# Mutating an antibody Fv against bacterial thioredoxin

The target, bacterial thioredoxin: MSVSENKNINKDPNLTSKTLTTDLKSNKAINNKKQEKLPKLIDLGADKCIPCKMMKPILEELKASYAGKLDVEIIDVWENPKEGDKYGISIIPTQIFFDPEGKEFYRHEGFMSKEDILNTFKQKGMKLD

The starting Fv, with each chain numbered sequentially: VH: EVQLVESGGGLVQPGGSLRLSCAASGFTYDDYWAHWVRQAPGKGLEWVASIYTGDGDTYYADSVKGRFTISADTSKNTAYLQMNSLRAEDTAVYYCAREDYDDSGYGSMAYWGQGTLVTVSS VL: DIQMTQSPSSLSASVGDRVTITCRASQSSLIAAAWYQQKPGKAPKLLIYSNKYLASGVPSRFSGSRSGTDFTLTISSLQPEDFATYYCQQYAIYKPDDTTFGQGTKVEIK

The predicted pose of the binder on its target:
Amino acid sequence: MSVSENKNINKDPNLTSKTLTTDLKSNKAINNKKQEKLPKLIDLGADKCIPCKMMKPILEELKASYAGKLDVEIIDVWENPKEGDKYGISIIPTQIFFDPEGKEFYRHEGFMSKEDILNTFKQKGMKLD
Amino acid sequence: EVQLVESGGGLVQPGGSLRLSCAASGFTYDDYWAHWVRQAPGKGLEWVASIYTGDGDTYYADSVKGRFTISADTSKNTAYLQMNSLRAEDTAVYYCAREDYDDSGYGSMAYWGQGTLVTVSS
Amino acid sequence: DIQMTQSPSSLSASVGDRVTITCRASQSSLIAAAWYQQKPGKAPKLLIYSNKYLASGVPSRFSGSRSGTDFTLTISSLQPEDFATYYCQQYAIYKPDDTTFGQGTKVEIK
């Protein structure tokens, strides 16, 4: 099993103070935004972190299968340690979930399956097909 | 089943050298983290060195930097610790350790050998 | 250097007791913890990784938690095989050469 090969450094997501499920449903209704605002998944990890390497094929599959529907960002915190501090993580890999307005609504520590990732978005009312 | 077996310990005089080996079996990945951790008699655990075998990057505790060298031969599934300029405070049981590929988090040490004793004494 | 101050250094307990062991890190948000059990003449055994996750084959009476700079190992109901020395380990997620162990806690039969 290959778990290596991913270094992604991306811009900080915009967080908002809104936590209402109604906001998430509103964004789902306008999923085809002209501005290409999408729900977002950030995975913070490192190339030499074995469970992070196990995440790599899942993240690449999500990136390919949900292009235009889900923004997938992979951040290497060994190359960019300030990103780890910025998101306040202490465990890698960590997955952080954002709605289309850029508001974080969930995070998970450790290995996370594709099914659990997709279900997390579904439970917040986001359809990615 | 993953097994780690250390060897090469023994009695050595201060200023001397020893090379420890850690032979692994039951392991199928080409690249992994290998660690050395030591325990002085009656004392706690002290991390010594680590290597990522995928690119050969090495990391050392300050107490051994410049004196010890960790290496690996992936064709033999074996990690090594070359210990030079040995001191009395290097006397310890030396363990090799590795992380679990399936269900342990980054940085933890799921597999350990039985240890090999190094005694530095005149 | 991140220091891990483990307490207590020893404790006496009876079978069935709830046991709590604490490690305090000198810094927050840059580290995670693992916990190990070691019996005399044996190698350490991983119990908990990433603050709170059980290693494979470890009984559910073991649990780990974190609150700020405090990391805790709990044994909910001590068993005869749990009399051992316990170590915490911190590791920095940004620097693979920044790991330290606590000094250990010996759990003895009362």
């Amino acid at each position: 099993m290959s778990v290596s090969e991913n270094k992604n450094i991306n811009k900080d997501p915009n967080l908002t103070s809104k936590t209402l499920t109604t906001d998430l449903k509103s964004n789902k209704a306008i999923n085809n935004k002209k501005q290409e605002k999408l729900p977002k998944l950030i995975d913070l990890g490192a190339d030499k972190c074995i469970p992070c390497k196990m995440m790599k094929p899942i993240l690449e599959e999500l990136k390919a299968s949900y292009a235009g529907k889900l923004d997938v960002e992979i951040i290497d915190v060994w190359e960019n340690p300030k990103e780890g501090d910025k998101y306040g993580i202490s465990i890698i890999p960590t997955q952080i979930f954002f709605d289309p307005e850029g508001k974080e609504f969930y995070r998970h520590e450790g290995f996370m399956s594709k099914e659990d990732i997709l279900n997390t978005f579904k439970q917040k009312g986001m359809k990615l097909d | 089943e993953v097994q780690l077996v250390e060897s090469g310990g023994g009695l050595v005089q201060p200023g001397g050298s020893l090379r420890l080996s850690c032979a692994a079996s039951g392991f199928t990945y080409d690249d992994y983290w290998a660690h050395w951790v030591r325990q002085a008699p009656g004392k706690g655990l002290e991390w010594v060195a680590s290597i990522y075998t995928g690119d050969g990057d090495t990391y050392y505790a300050d107490s051994v930097k410049g004196r010890f060298t960790i290496s690996a031969d992936t064709s033999k599934n074996t990690a090594y610790l070359q210990m030079n300029s040995l001191r009395a405070e290097d006397t310890a049981v030396y363990y090799c350790a590795r992380e679990d590929y399936d269900d342990s988090g980054y940085g933890s040490m799921a597999y350990w050998g039985q240890g090999t004793l190094v005694t530095v004494s005149s | 250097d991140i220091q891990m101050t483990q307490s207590p250094s020893s404790l006496s307990a009876s079978v069935g007791d709830r046991v709590t062991i604490t490690c305090r890190a000198s810094q927050s948000s840059l580290i995670a913890a693992a916990w190990y059990q070691q019996k005399p003449g044996k190698a350490p055994k991983l119990l908990i990784y990433s603050n709170k996750y059980l290693a494979s084959g470890v009984p559910s009476r073991f649990s780990g938690s974190r609150s700020g700079t405090d990391f805790t190992l709990t044994i909910s109901s001590l068993q005869p095989e749990d009399f051992a020395t316990y170590y915490c380990q911190q590791y920095a997620i940004y620097k693979p050469d920044d790991t330290t162990f606590g000094q250990g806690t010996k759990v003895e039969i009362k």

All structures and binding effects here are computed rather than measured, so they may be mistaken.

## Heavy-chain p.Asp55Trp + p.Tyr101Met + light-chain p.Ile93Met

Together, these three mutations make the modelled interaction much weaker. In the parent, heavy-chain Asp55 forms a salt bridge with target Lys48, and heavy-chain Tyr101 rests against target Ile50. Light-chain Ile93 nestles along target residues Ile89 to Ile92 while its backbone hydrogen-bonds to target Trp78.

The variant cannot be placed reliably on the target. Losing a charge pair while reshaping two hydrophobic contacts may be too much, but no single mutation can be blamed. The starting design remains the parent.

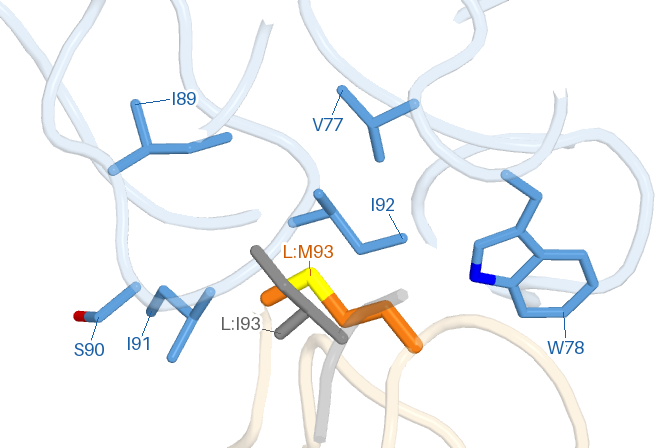
Light-chain p.Ile93Met near target Trp78 and Ile89 to Ile92, with the old side chain gray, the new one orange and target residues blue. Each close-up shows one of several predicted models, with close polar atoms joined by dashes; a bond that most other predictions lack is treated as absent in the text.

## Heavy-chain p.Tyr52Gly + p.Asp55Ser + p.Tyr106Phe

This combination is predicted to impair binding. Heavy-chain Tyr52 lies against target Lys48 and hydrogen-bonds to target Lys53, but glycine there makes no lasting contact, nor does the serine replacing Asp55. Heavy-chain Tyr106 covers target Cys49, Trp78 and Ile92, whereas phenylalanine meets Lys48 and Cys49.

The antibody shifts, gaining some contacts but losing those from light-chain Ile93 and Pro96 to target Trp78. A looser hold on target Lys48 plausibly contributes.

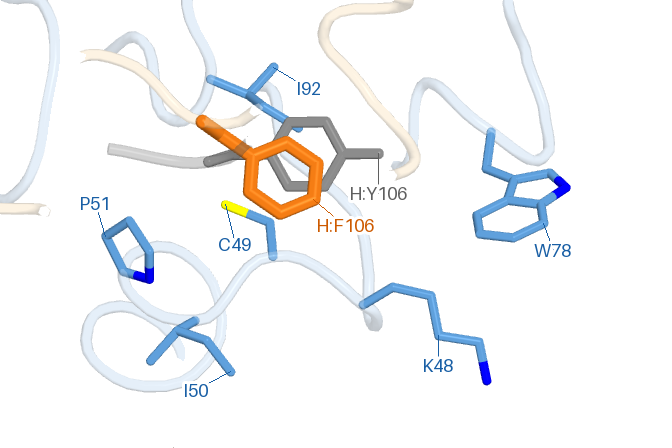
Heavy-chain p.Tyr106Phe with target Lys48, Cys49, Trp78 and Ile92.

## Heavy-chain p.Tyr52Lys + light-chain p.Ile93Trp + p.Tyr94Lys

These mutations are expected to reduce affinity sharply, and no dependable binding orientation emerges. In the parent, light-chain Tyr94 touches target Val77, Pro81 and Gly84 and hydrogen-bonds to the backbone of Asp85. Besides replacing that ring, the variant puts a positive charge at heavy-chain 52, beside two target lysines, and a bulky tryptophan at light-chain 93. Repulsion and crowding are both possible causes.

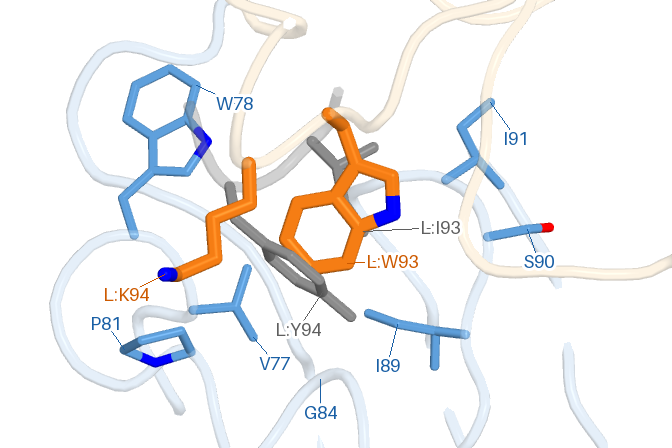
Light-chain p.Ile93Trp + p.Tyr94Lys with target Val77, Trp78, Pro81 and Ile89 to Ile91.

## Light-chain p.Ala32Lys

With light-chain p.Ala32Lys alone, the modelled interaction gets far weaker. This CDR-L1 alanine only grazes target Ser90 and Ile91, yet the lysine variant has no well-defined placement. A residue with little contact may still sit in a tight space, and lysine is probably too long for this one.

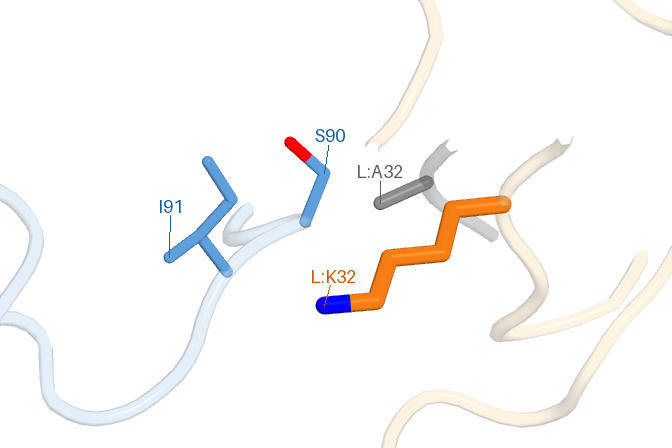
Light-chain p.Ala32Lys beside target Ser90 and Ile91.

## Heavy-chain p.Tyr52Asp + p.Tyr101His + light-chain p.Ala92Asp

This trio is predicted to impair binding severely. Aspartate at heavy-chain 52 might seem a good match for target Lys48 and Lys53, but it gives up tyrosine's broad surface. Histidine offers target Ile50 a more polar partner, and light-chain 92, previously without a consistent target contact, acquires a charge. The resulting complex is too uncertain to show which change matters.

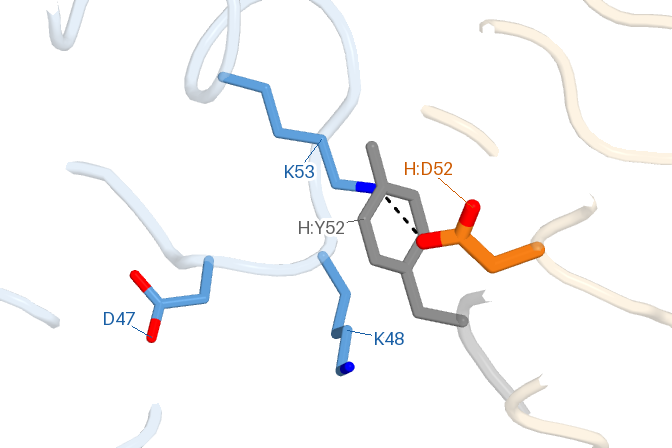
Heavy-chain p.Tyr52Asp with target Asp47, Lys48 and Lys53.

## Heavy-chain p.Tyr101Ile

Predicted binding is essentially unchanged by heavy-chain p.Tyr101Ile. Isoleucine at this CDR-H3 position leans on target Ile50 as tyrosine does, suggesting that the contact needs no aromatic ring. The hydrogen bond from heavy-chain Tyr52 to target Lys53 disappears without evident cost. The parent keeps its tyrosine.

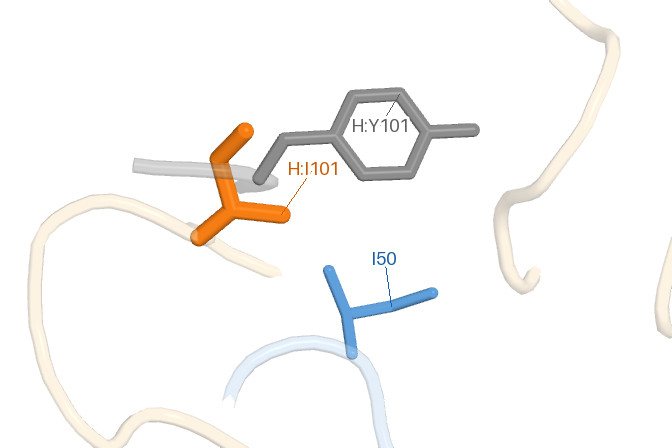
Heavy-chain p.Tyr101Ile next to target Ile50.

## Heavy-chain p.Glu99Tyr + light-chain p.Ser50Ile + p.Ile93Tyr

The modelled interaction gets weaker with these three mutations. In the parent, heavy-chain Glu99 brushes target Ile50, while light-chain Ser50 and Ile93 both meet target Ile91. Every replacement is larger, so crowding is a reasonable guess, though the variant yields no trustworthy arrangement to check it against.

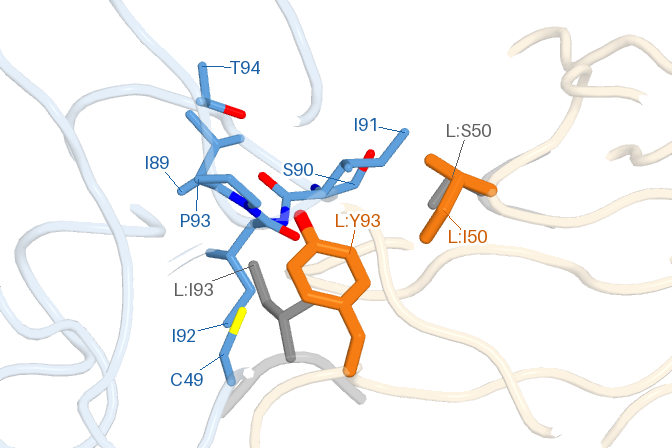
Light-chain p.Ile93Tyr + p.Ser50Ile overlaid on the parent's pose, with target Cys49 and Ile89 to Thr94.

## Light-chain p.Ala32Leu

Light-chain p.Ala32Leu is expected to reduce affinity greatly. As with lysine, replacing the alanine beside target Ser90 and Ile91 leaves the antibody without a clear binding orientation. Leucine is uncharged, which points to size as the shared problem.

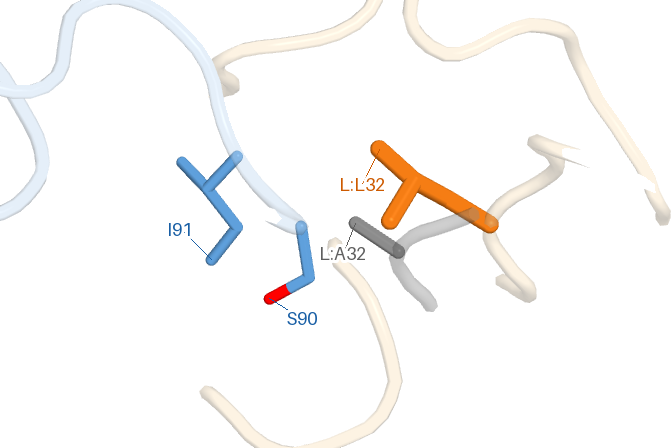
Light-chain p.Ala32Leu beside target Ser90 and Ile91.

## Light-chain p.Tyr94Asn

Light-chain p.Tyr94Asn is predicted to improve binding, and the variant becomes the parent. The CDR-L3 tyrosine's packing against target Val77, Pro81 and Gly84 goes, along with its hydrogen bond to the Asp85 backbone. The smaller, polar asparagine only skims target Val77, Trp78 and Pro81, so the contacts do not explain the gain.

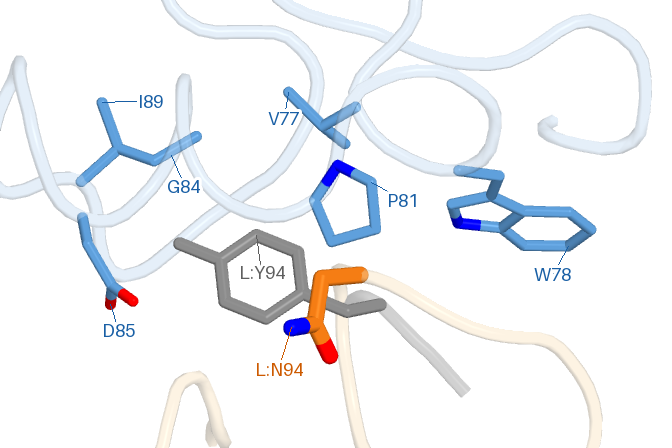
Light-chain p.Tyr94Asn with target Val77, Trp78, Pro81, Gly84 and Asp85.

## Light-chain p.Leu30Tyr

Adding light-chain p.Leu30Tyr makes the modelled interaction stronger. Leucine at this CDR-L1 position touches target Gly84 and Ile89. Tyrosine lies along target Pro81, Gly84 and Asp85 and hydrogen-bonds to their backbone, while neighboring light-chain Ser29 gains a hydrogen bond to Asp85.

A ring tipped with a hydroxyl seems to suit this helical patch, offering both surface and a polar partner. The mutation joins Asn94 in the parent's light chain.

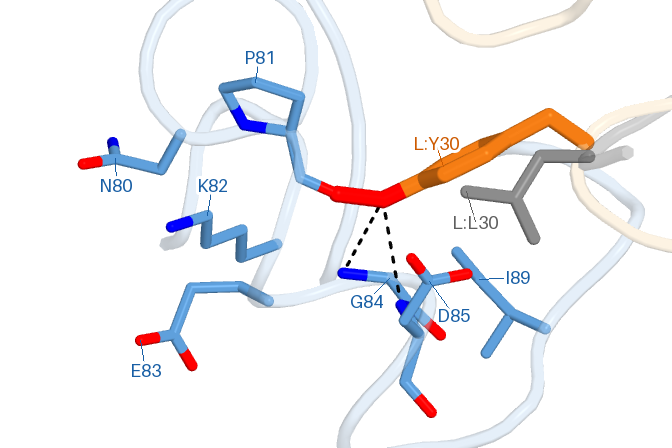
Light-chain p.Leu30Tyr with target Asn80 to Asp85 and Ile89.

## Heavy-chain p.Tyr101Pro

Heavy-chain p.Tyr101Pro is expected to reduce affinity and is not kept. Proline still reaches target Ile50, but contacts change elsewhere: light-chain Tyr30 loses its packing against target Pro81 and gains a hydrogen bond to target Asp85 as light-chain Ser29 loses its own. Since isoleucine is tolerated at heavy-chain 101, proline's constrained backbone is a likelier cause than the missing aromatic ring.

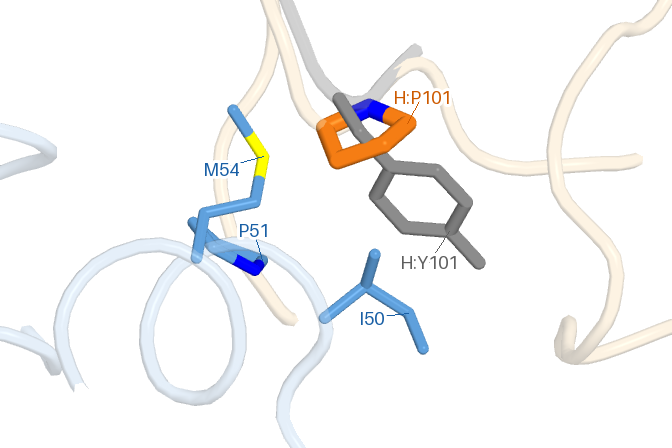
Heavy-chain p.Tyr101Pro with target Ile50, Pro51 and Met54.

## Heavy-chain p.Ser104Trp + light-chain p.Tyr30Leu + p.Ala32Ser

This set is expected to enhance affinity, and all three mutations pass into the parent. Where heavy-chain Ser104 hardly reaches target Pro51, tryptophan spreads over Pro51 and Gly110. Light-chain Ser32, only a little larger than alanine, hydrogen-bonds to the backbone of target Ser90. Light-chain 30 returns to leucine, giving up its hydrogen bonds but staying against target Pro81, Gly84 and Asp85.

Elsewhere, light-chain Lys52 gains a salt bridge to target Glu109, light-chain Asn94 settles against target Val77, and heavy-chain Trp33 gains contact with target Trp78 as heavy-chain Tyr106 loses it. The added surface and polar pairings may both help, but individual contributions cannot be separated.

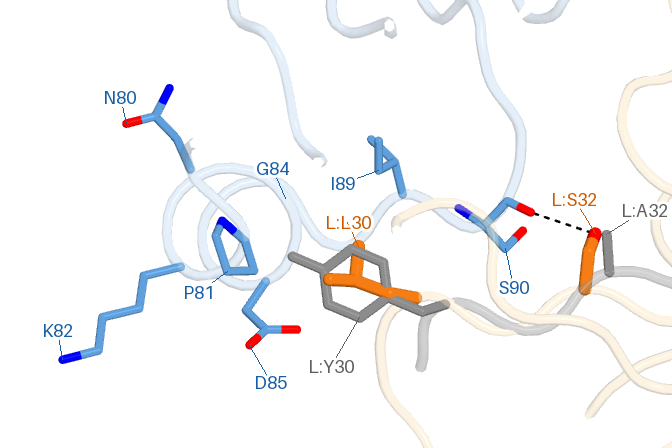
Light-chain p.Tyr30Leu + p.Ala32Ser with target Pro81, Gly84, Asp85 and Ser90.

## Light-chain p.Ser32Asp

The modelled interaction becomes much weaker with light-chain p.Ser32Asp. Serine's hydrogen bond to the target Ser90 backbone is lost, and aspartate makes only glancing contact with Ser90 and Ile91. Light-chain Asn51 also loses its bond to target Ser90, and light-chain Leu30 slips off target Pro81 and Asp85. A larger, charged group that cannot donate a hydrogen bond appears poorly suited to this narrow spot.

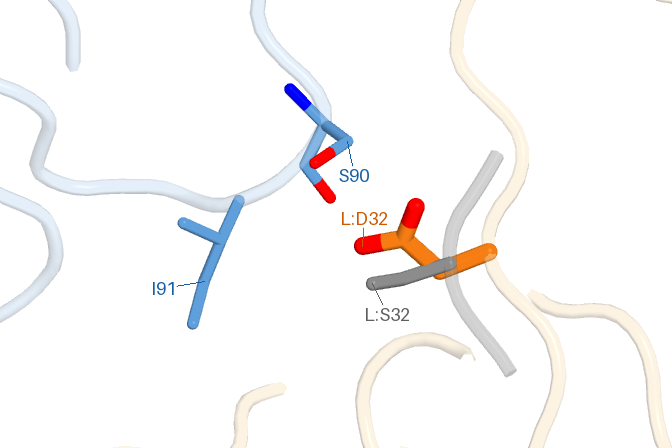
Light-chain p.Ser32Asp beside target Ser90 and Ile91.

## Heavy-chain p.Tyr29Arg + p.Tyr101Phe + light-chain p.Ile93Val

Combined, these mutations are predicted to impair binding. Heavy-chain 29 and 101 both stay on target Ile50 but lose target Met54 and Pro51, respectively. The shorter valine at light-chain 93 keeps its backbone bond to target Trp78 but no longer reaches Ile89. Heavy-chain Trp104 also leaves target Pro51. Despite some new contacts elsewhere, these hydrophobic losses probably add up.

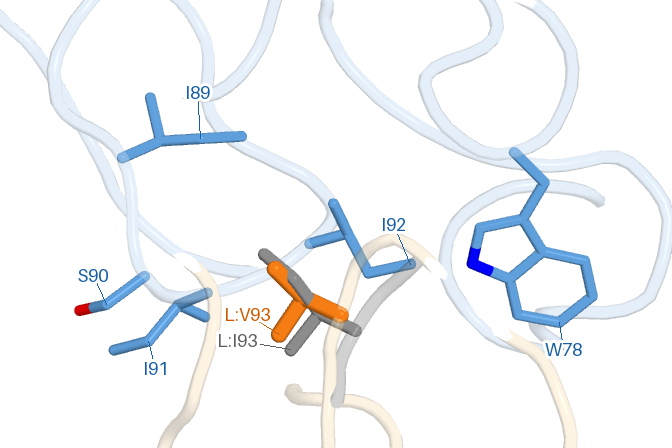
Light-chain p.Ile93Val with target Trp78 and Ile89 to Ile92.

## Light-chain p.Ile93Phe

On its own, light-chain p.Ile93Phe weakens the modelled interaction. Phenylalanine retains the backbone bond to target Trp78 and the packing along Ile89 to Ile92. However, light-chain Asn51 loses its hydrogen bond to target Ser90, and heavy-chain Tyr29 parts from target Ile50. Accommodating the ring may disturb the fit elsewhere.

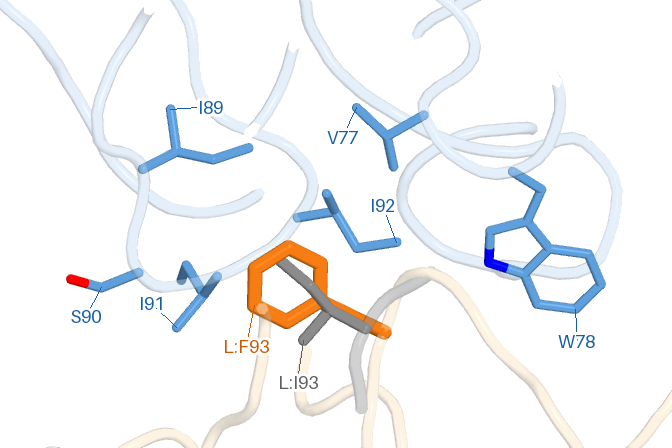
Light-chain p.Ile93Phe with target Val77, Trp78 and Ile89 to Ile92.

## Heavy-chain p.Asp31Leu

Heavy-chain p.Asp31Leu leaves expected affinity about the same, and the parent stands. The CDR-H1 aspartate's salt bridge with target Lys53 gives way to leucine packing against that lysine, while heavy-chain Tyr29 loses touch with target Ile50. Lysine's hydrocarbon stem can accept a nonpolar partner, which may offset the lost charge pair.

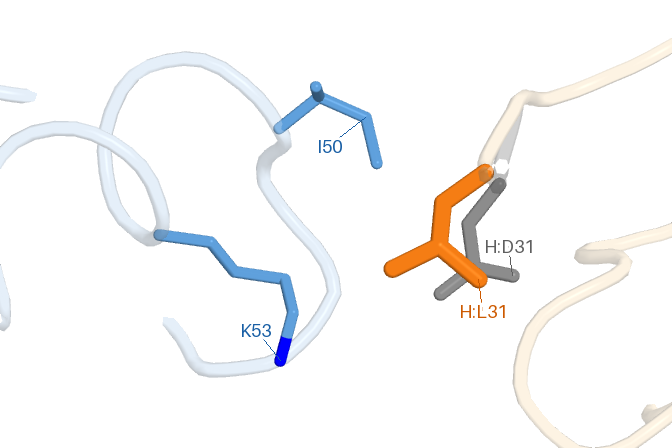
Heavy-chain p.Asp31Leu with target Ile50 and Lys53.

## The resulting design: heavy-chain p.Ser104Trp + light-chain p.Ala32Ser + p.Tyr94Asn

The best design overall carries these three mutations, with light-chain 30 back at its original leucine. Its interface is confidently modelled, and it is predicted to bind far more strongly than the starting Fv.

Its sequence: VH: EVQLVESGGGLVQPGGSLRLSCAASGFTYDDYWAHWVRQAPGKGLEWVASIYTGDGDTYYADSVKGRFTISADTSKNTAYLQMNSLRAEDTAVYYCAREDYDDWGYGSMAYWGQGTLVTVSS VL: DIQMTQSPSSLSASVGDRVTITCRASQSSLISAAWYQQKPGKAPKLLIYSNKYLASGVPSRFSGSRSGTDFTLTISSLQPEDFATYYCQQYAINKPDDTTFGQGTKVEIK

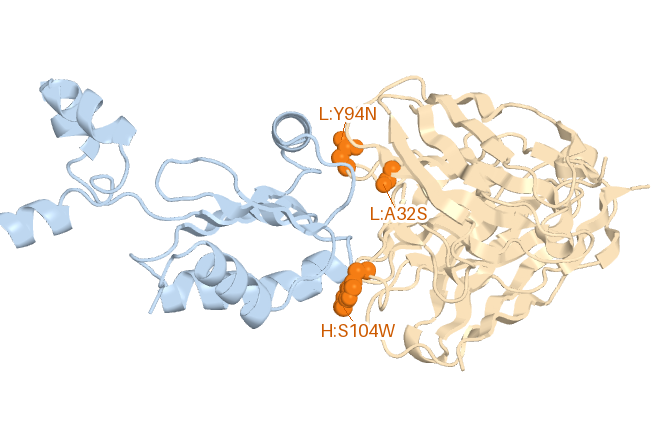
The whole final complex, with the target pale blue, the binder pale orange and side chains that differ from the start as orange spheres.

## What this thioredoxin wants from a binder

On the heavy chain, the predictions favor acidic and aromatic partners for target Lys48, supplied by Asp55, Asp57, Trp33, Tyr52 and Tyr59. The adjoining target surface of Cys49, Ile50, Pro51 and Met54 takes broad hydrophobic side chains from heavy-chain Tyr29, Tyr101, Trp104 and Tyr106. There is some latitude, since heavy-chain 101 accepts isoleucine and heavy-chain 31 accepts leucine.

On the light chain, the predictions favor a close fit to target Ile89 to Ile92. That means isoleucine at light-chain 93 and a small residue at 32, where serine can bond to the target backbone. Light-chain 94 does better with asparagine than tyrosine, and light-chain Lys52 and Tyr53 pair with target Glu109. Leucine or tyrosine at light-chain 30 covers the target helix around Gly84, with tyrosine ahead when compared in isolation.

The predictions argue against bulk or charge at light-chain 32, aromatic rings at light-chain 93 and proline at heavy-chain 101. Replacing heavy-chain Tyr52 or Asp55 also looks risky, although that evidence comes only from combined mutations.